# Changing a nanobody against a bacterial glyoxalase-family protein

The surface covered by this nanobody was a stretch of beta strands bordered by loops, where aromatic and aliphatic side chains lay among polar and acidic ones. It belonged to a bacterial glyoxalase/bleomycin resistance protein/dioxygenase, and the sequence used may be one domain of that protein.

Target sequence: MELGAFSVSLSVSNIEKSKVFYQKLGFEIVGGDQSQNWLILRNGDHSIGLFQGMFEGNIMTFNPGWSSKCQPLESYTDVRELLKEFEAQGVNIIQESISGESGPSSFSIKDPDGNSILIDQHV

Starting nanobody (VHH): QLQLVESGGGLVQAGGSMRLSCAASGSGSYYISGWHRQAPGKQRELVAAIFGLITFYDDSVKGRFTISRDNTKNTVYLQMNSLKVEDTAVYYCARDTLGEDGGKWYWGQGTQVTVSS

In silico complex, binder last:
Amino acid sequence: MELGAFSVSLSVSNIEKSKVFYQKLGFEIVGGDQSQNWLILRNGDHSIGLFQGMFEGNIMTFNPGWSSKCQPLESYTDVRELLKEFEAQGVNIIQESISGESGPSSFSIKDPDGNSILIDQHV
Amino acid sequence: QLQLVESGGGLVQAGGSMRLSCAASGSGSYYISGWHRQAPGKQRELVAAIFGLITFYDDSVKGRFTISRDNTKNTVYLQMNSLKVEDTAVYYCARDTLGEDGGKWYWGQGTQVTVSS
Repeated sequence: MELGAFSVSLSVSNIEKSKVFYQKLGFEIVGGDQSQNWLILRNGDHSIGLFQGMFEGNIMTFNPGWSSKCQPLESYTDVRELLKEFEAQGVNIIQESISGESGPSSFSIKDPDGNSILIDQHV
Repeated sequence: QLQLVESGGGLVQAGGSMRLSCAASGSGSYYISGWHRQAPGKQRELVAAIFGLITFYDDSVKGRFTISRDNTKNTVYLQMNSLKVEDTAVYYCARDTLGEDGGKWYWGQGTQVTVSS
């Protein structure tokens, strides 16, 4: 069972200040648009998202079918298989948007402390 | 190459409703989809966005606008209810792809929404 690429989607109050901070930690911009209030930063295989004013709380995000650099994988665990596995393990699914038998789909869960986890397949 | 085609704009009376559609064609995964608007003499501003299961709305449209996605049609919608004259603008859809090109914003051509009193 593989979850795909991992990132933390951070809710920030001032994206410019946050960008400068993470650049001091060696992160570089690899996506997004600051004028549109979001950025994706990466240091090696470590990705974070900065989102200004789009949600409250931070989100652990997994992307089935993507490598750590968001490149398509030839072999991966489909989000629908993950959903079934998690349900069989007794994980409570908070919200889901599953379309068809293949292709992009998403679901969300919370851990026992209420931390948000998003499983977001784009392939 | 990802191409975005917007539809659904036009003239509507205040208090009315309108649904914008943004159909995507071409190959490519995308990370976030959004609707932006630009009123005359103003900067383009984010109106709504969808990121996985998370939706965002600018305060000026909360409770009136709804963003949604249909992955089987590769289409993103903006349902606009209780329209006000202040909602008059050119509306653009946008998508960011975090694929092999390291992320690239794609914009639609824009569709005019005019709300008459």

All structures and binding outcomes here were predicted by computation, and none was measured in an assay. Residues are numbered sequentially along each chain, not by an antibody scheme.

All three of the nanobody's binding loops met the target in the starting model. CDR1 lay against target Trp38, Ile40, Trp66 and His122. CDR2 covered the strands around target Phe51, Ser106 and Leu118, while CDR3 reached from target Gly32 and Trp38 to Cys70 and Gln71. A script made each mutant from the best design so far, called the template.

Mutant 1. Changing leucine 53 to serine in CDR2 lowered the predicted affinity. The leucine had rested on a strand surface formed by target Gln95, Glu96, Ser97, Ser106, Phe107, Ser108 and Leu118. The mutant could not be placed reliably on the target, so its contacts were unknown, but a small, polar serine would probably cover much less of that patch. The starting design remained the template.

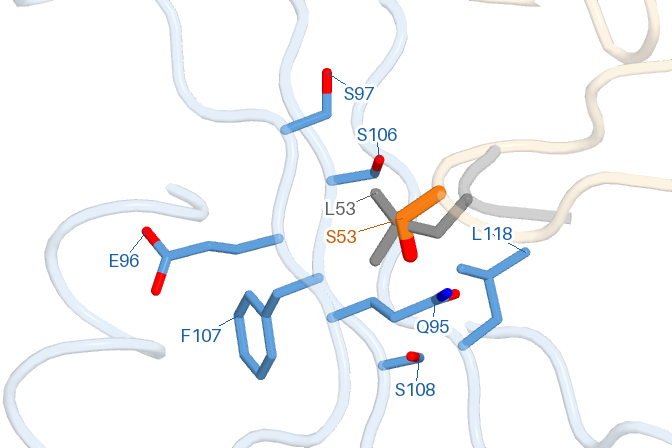
Leucine 53 to serine is shown with the old side chain in gray, the new one in orange, and target residues including Gln95, Phe107 and Leu118 in blue. Here and below, any dashes link polar atoms that lie close in one sampled model; the text follows the consensus of the predictions, so the two can differ.

Mutant 2. Phenylalanine 51 to serine, also in CDR2, ranked worse and was dropped. The binder's ring had contacted Ser9, Leu118 and the target's own Phe51. No dependable model of the new complex emerged, though the loss of a large nonpolar group from a mostly hydrophobic patch was a likely cause.

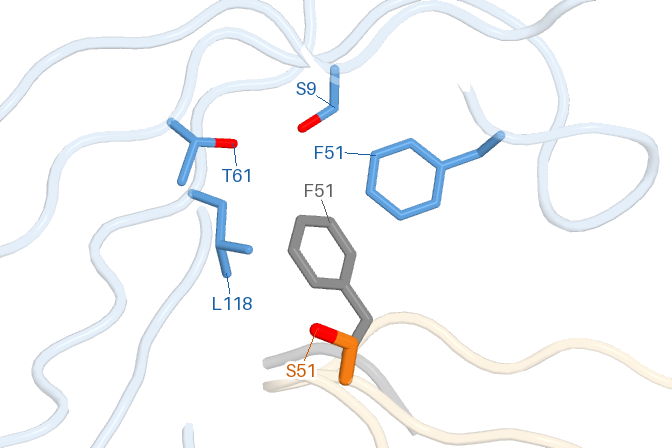
Binder phenylalanine 51 to serine is shown beside target Ser9, Phe51, Thr61 and Leu118.

Mutant 3. Tyrosine 30 to serine in CDR1, phenylalanine 56 to methionine in CDR2 and glycine 102 to isoleucine in CDR3 were together disfavored by the calculation. In the template, Tyr30 made a backbone hydrogen bond to target His122, Phe56 lay against target Gly53 and Met54, and Gly102 grazed target Val30. The mutant's position was uncertain, and no single change could be blamed. None was kept.

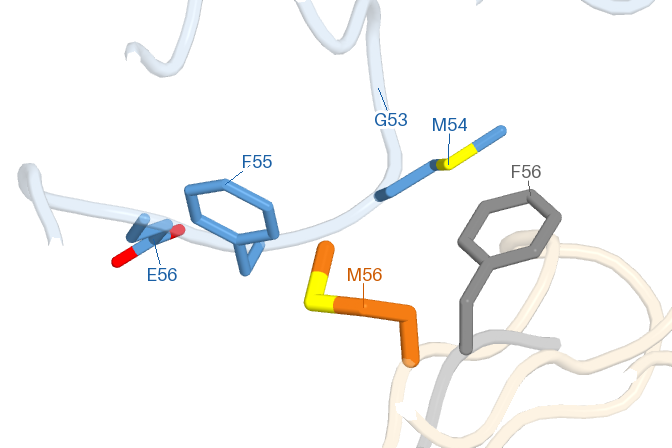
Phenylalanine 56 to methionine is shown with target Gly53, Met54, Phe55 and Glu56.

Mutant 4. With tyrosine 31 to asparagine and isoleucine 32 to asparagine in CDR1, plus glutamate 100 to leucine in CDR3, predicted affinity fell. Tyr31 had leaned on target Trp38, Ile40 and Trp66, Ile32 on target Trp38, and Glu100 on target Gln71. Polar amides may have been poor partners for the hydrophobic surface around Trp38, but the changes came together and gave no trustworthy structure. The template stayed as it was.

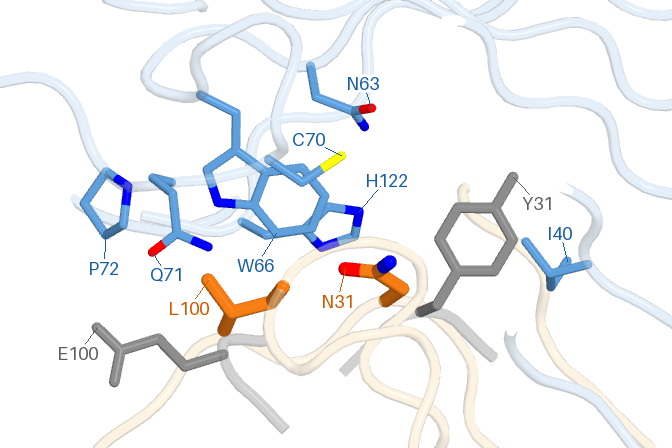
Tyrosine 31 to asparagine and glutamate 100 to leucine are shown with target residues including Ile40, Trp66 and Gln71.

Mutant 5. Glycine 52 to tyrosine in CDR2 ranked far worse and was discarded. The glycine had only brushed target Ser106, Leu118 and Asp120, but light contact need not mean spare room. A bulky ring between binder Phe51 and Leu53 may have crowded the target or distorted the loop, although the mutant could not be modelled firmly enough to tell.

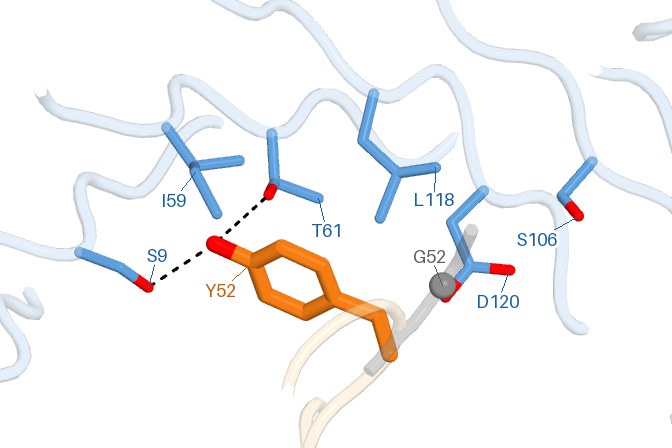
Glycine 52 to tyrosine is shown among target residues including Ser106, Leu118 and Asp120.

Mutant 6. Tryptophan 105 to tyrosine in CDR3 left predicted affinity about the same. The tryptophan had hydrogen-bonded to the backbone of target Gly32 and lain against Gly32, Asp33, Gln36 and Trp38. Tyrosine lost Gly32, kept the others and formed a hydrogen bond to target Trp38. One polar aromatic apparently stood in for another, and the template kept its tryptophan.

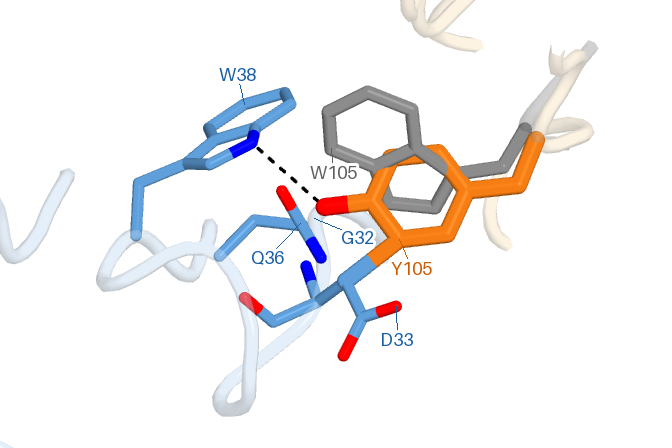
Tryptophan 105 to tyrosine is shown with target Gly32, Asp33, Gln36 and Trp38.

Mutant 7. Glycine 52 to serine in CDR2, with aspartate 96 to tyrosine and tryptophan 105 to histidine in CDR3, ranked better and became the template. Ser52 hydrogen-bonded to target Ser106 and Asp120 and fitted against Leu118 and Asp120, suggesting that a small hydroxyl side chain suited a site where tyrosine had not. Tyr96 preserved the aspartate's hydrogen bond to the target Gly32 backbone and its contact with Trp38, and also lay over Gly31 and Gly32. Glycines leave the backbone exposed, which can offer a ring a flat resting place. On the other side of the balance, His105 only skimmed target Asp33 and Gln36, binder Phe51 lost target Ser9 and Leu118, and binder Ile54 lost target Ile59. The gains at 52 and 96 plausibly outweighed these losses, but neither change was tested alone.

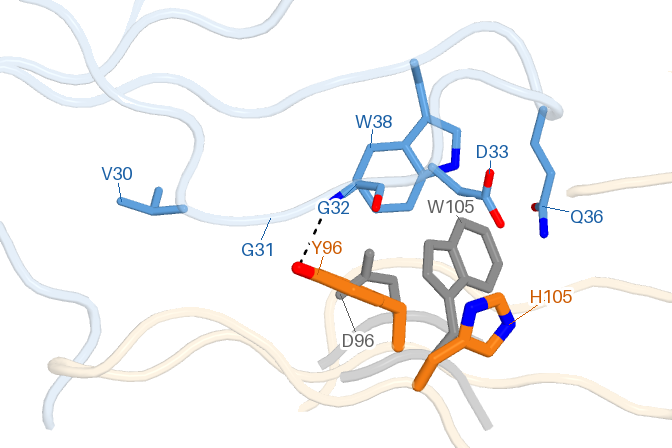
Aspartate 96 to tyrosine and tryptophan 105 to histidine are shown with target residues including Gly31, Gly32, Asp33 and Trp38.

Mutant 8. Phenylalanine 51 to methionine in CDR2 was neither favored nor disfavored by the calculation. Both side chains contacted target Phe51. Set beside the earlier serine, this suggested that the position needed nonpolar bulk more than an aromatic ring as such. Phenylalanine stayed in the template.

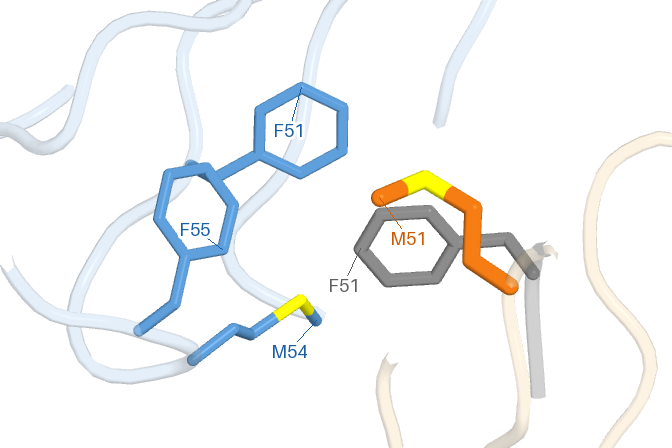
Binder phenylalanine 51 to methionine is shown near target Phe51, Met54 and Phe55.

Mutant 9. When leucine 53 to serine in CDR2 was combined with glutamate 100 to tyrosine and glycine 103 to valine in CDR3, predicted affinity fell sharply. Leu53 had still occupied its strand patch. Glu100 had contacted target Lys69 and Gln71, and backbone-to-backbone hydrogen bonds had joined Glu100 to target Lys69 and Gly103 to target Val30. The mutant had no reliable placement and was dropped. Ser53 probably contributed, having been disfavored alone, but the share of the other changes was unknown.

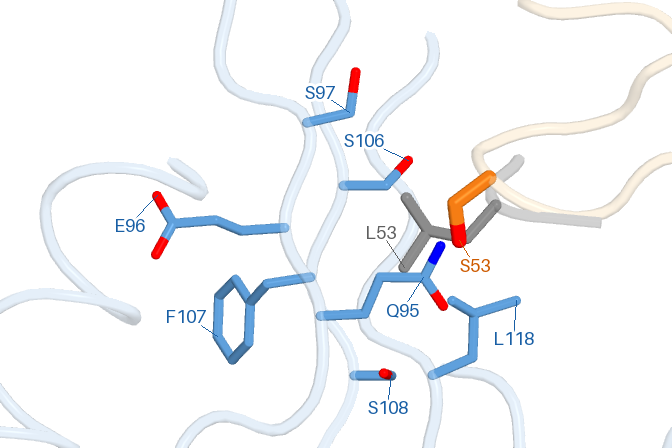
Leucine 53 to serine is shown with the mutant laid onto the template's pose, near target Gln95, Phe107 and Leu118.

Mutant 10. Glycine 99 to glutamate in CDR3 ranked about level with the template and was not adopted. Glycine had made only glancing contact with target Arg42, Lys69, Cys70 and Gln71, and glutamate stayed just as loosely beside the last three. Despite the nearby lysine, the new negative charge formed no modelled salt bridge.

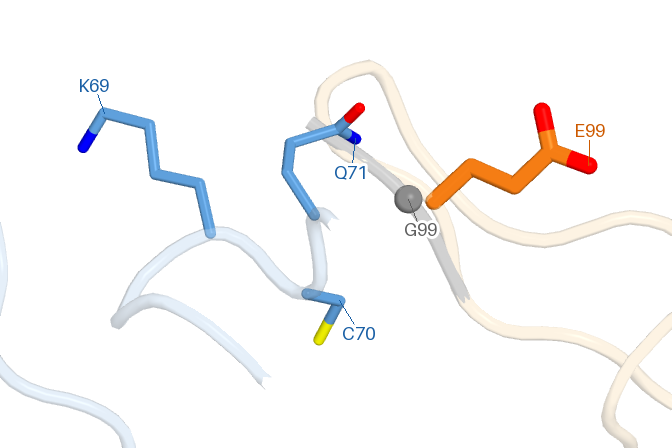
Glycine 99 to glutamate is shown beside target Lys69, Cys70 and Gln71.

Mutant 11. Leucine 53 to phenylalanine in CDR2 was disfavored, and leucine stayed. The ring retained target Gln95, Ser106, Phe107, Ser108 and Leu118 but lost Glu96 and Ser97, while neighboring binder Ser52 lost its hydrogen bond to target Asp120. Hydrophobicity alone seemed insufficient here, as a flat, larger ring apparently fitted less well than a branched chain.

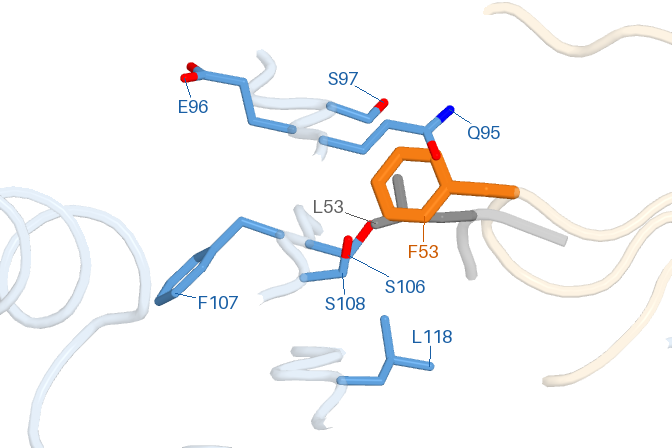
Leucine 53 to phenylalanine is shown with target residues including Glu96, Ser97 and Leu118.

Mutant 12. Leucine 53 to tyrosine ranked worse and was set aside. Of the leucine's partners, tyrosine kept only target Gln95, Ser108 and Leu118. It added a hydrogen bond to Ser108, and binder His105 gained contact with target Gly32, but the bond from binder Ser52 to target Asp120 was lost again. The additions apparently did not repay the poorer fit.

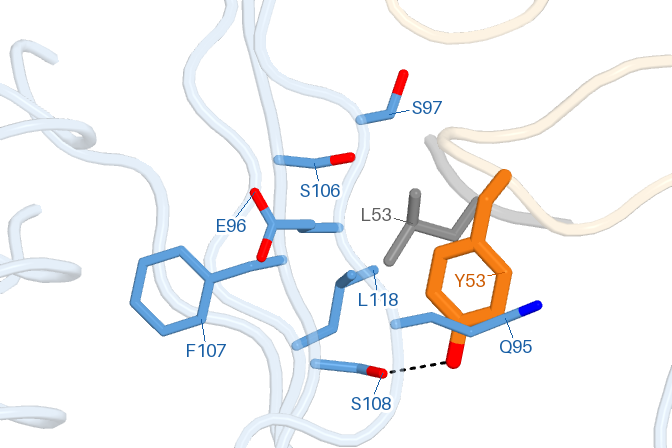
Leucine 53 to tyrosine is shown with target residues including Gln95, Ser108 and Leu118.

Mutant 13. Tyrosine 30 to phenylalanine in CDR1 raised the predicted affinity and was carried forward. Residue 30 itself gave up its backbone hydrogen bond to target His122 and now hardly reached it. Nearby, however, binder Ser29 gained a hydrogen bond to His122, and binder Ile32 gained contact with target Met54. The changed residue's own contacts did not explain the result, but removing its hydroxyl may have let the loop settle differently.

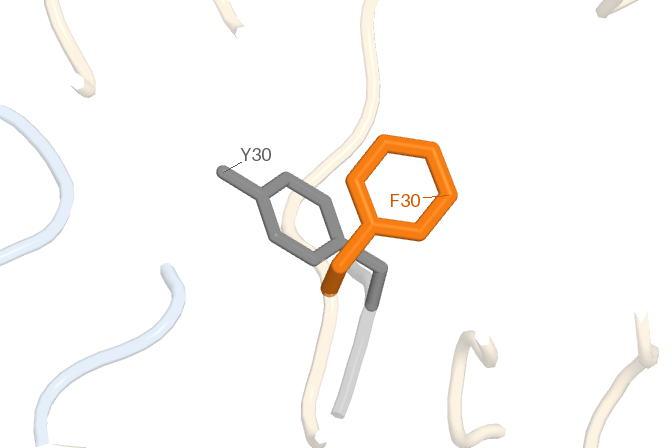
Tyrosine 30 to phenylalanine is shown with no target residue close enough to be drawn.

Mutant 14. Phenylalanine 51 to valine and leucine 53 to glutamine in CDR2, with leucine 98 to valine in CDR3, were strongly disfavored. In this template, binder Phe51 met target Phe51, Phe55 and Leu118, Leu53 covered its usual patch, and Leu98 met target Trp66 and Cys70. Shortening two nonpolar side chains and making another polar probably removed much hydrophobic contact, though no credible complex was obtained and the effects could not be separated. The template was unchanged.

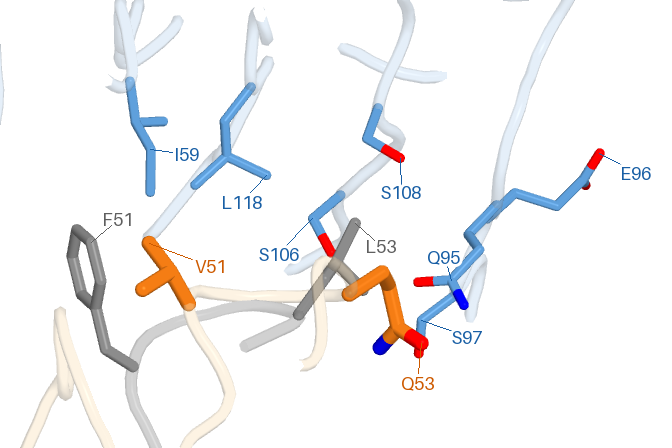
Leucine 53 to glutamine and phenylalanine 51 to valine are shown with target residues including Ile59, Gln95 and Leu118.

Mutant 15. Serine 52 to leucine and threonine 55 to lysine in CDR2, with glycine 103 to tyrosine in CDR3, ranked far worse and were not kept. Ser52 had hydrogen-bonded to target Ser106 and Asp120, whereas Thr55 and Gly103 had only grazed target Met54 and Val30, respectively. A leucine side chain cannot make those bonds, and its bulk recalled the earlier tyrosine at 52. That reading remained tentative, given the accompanying changes and an uncertain structure.

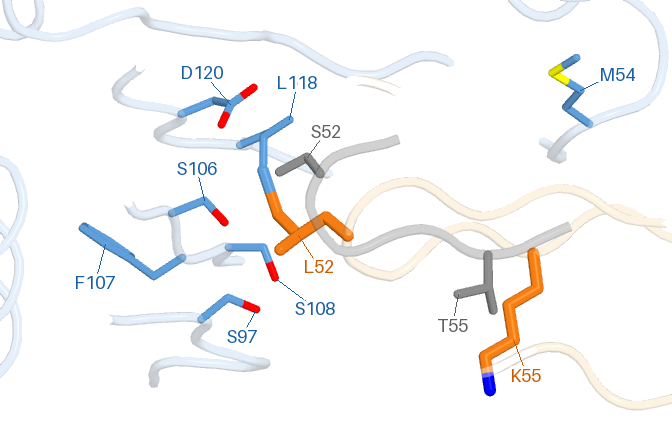
Serine 52 to leucine and threonine 55 to lysine are shown with target residues including Met54, Ser106 and Asp120.

Mutant 16. After glutamate 100 to arginine in CDR3, predicted affinity held about steady. Arginine remained against target Gln71 but lacked the glutamate's hydrogen bond to it. Tolerance of a reversed charge suggested that neither the acid nor its bond was essential. The template retained glutamate.

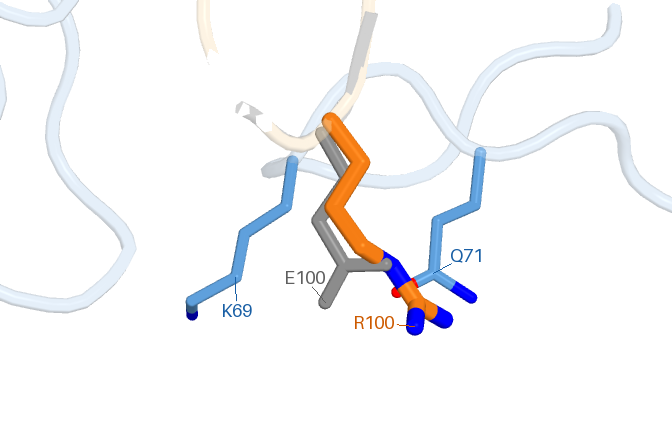
Glutamate 100 to arginine is shown near target Lys69 and Gln71.

Mutant 17. Leucine 53 to lysine in CDR2 brought a large fall in predicted affinity and was rejected. The leucine's patch included target Glu96, which might look like a partner for lysine, but also Phe107 and Leu118. The mutant could not be positioned with confidence. One plausible cost was stripping water from a charged group in a closely covered site.

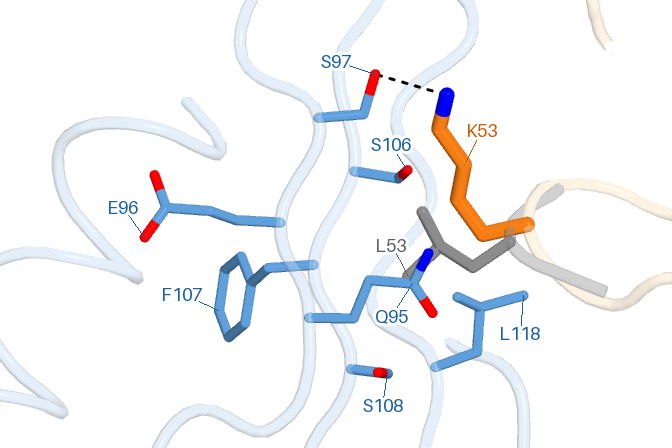
Leucine 53 to lysine is shown with target residues including Glu96, Phe107 and Leu118.

Mutant 18. Leucine 98 to lysine in CDR3 was favored by the calculation and became the template. Lysine kept the leucine's contacts with target Trp66 and Cys70 and also reached Ile40. Binder His105 gained contact with target Gly32 and a hydrogen bond to its backbone, while binder Tyr31 lost contact with target His122. No salt bridge appeared, so the benefit may have come from lysine's long hydrocarbon stem or from an adjustment of CDR3.

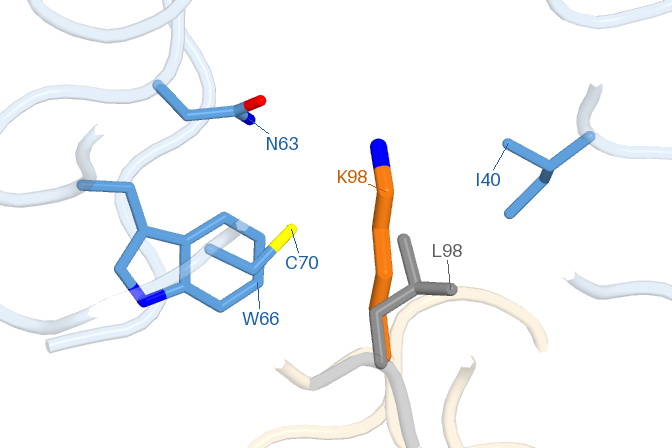
Leucine 98 to lysine is shown with target Ile40, Asn63, Trp66 and Cys70.

Mutant 18 was the best design overall. It ranked far better than the start, and its interface was predicted with confidence. It carried tyrosine 30 to phenylalanine, glycine 52 to serine, aspartate 96 to tyrosine, leucine 98 to lysine and tryptophan 105 to histidine.

Final nanobody: QLQLVESGGGLVQAGGSMRLSCAASGSGSFYISGWHRQAPGKQRELVAAIFSLITFYDDSVKGRFTISRDNTKNTVYLQMNSLKVEDTAVYYCARYTKGEDGGKHYWGQGTQVTVSS

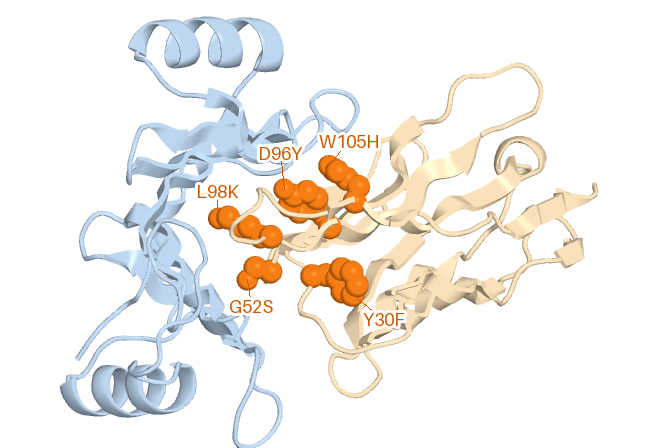
The whole final complex is shown with the target in pale blue, the binder in pale orange, and side chains that differ from the start as orange spheres.

Against this target, the predictions favored a closely fitted CDR2 on the strands around target Leu118. That meant a sizeable nonpolar side chain, phenylalanine or methionine, at binder position 51 and leucine at 53. Between them they favored a small residue at 52, where serine could hydrogen-bond to target Ser106 and Asp120.

Around target Trp38 and Ile40, the favored design kept Tyr31 and Ile32, which were only changed as part of a group, and benefited from Phe30 and the long side chain of Lys98. Tyr96 and His105 bonded to the backbone of target Gly32, though their merit was established only together with Ser52. Binder positions 99 and 100 seemed permissive, each tolerating a change of charge.

The predictions argued against serine at 51, bulk at 52, and small polar, aromatic or positively charged replacements at 53. On that part of the target, they appeared to favor a close fit of shape over added size or an extra hydrogen bond.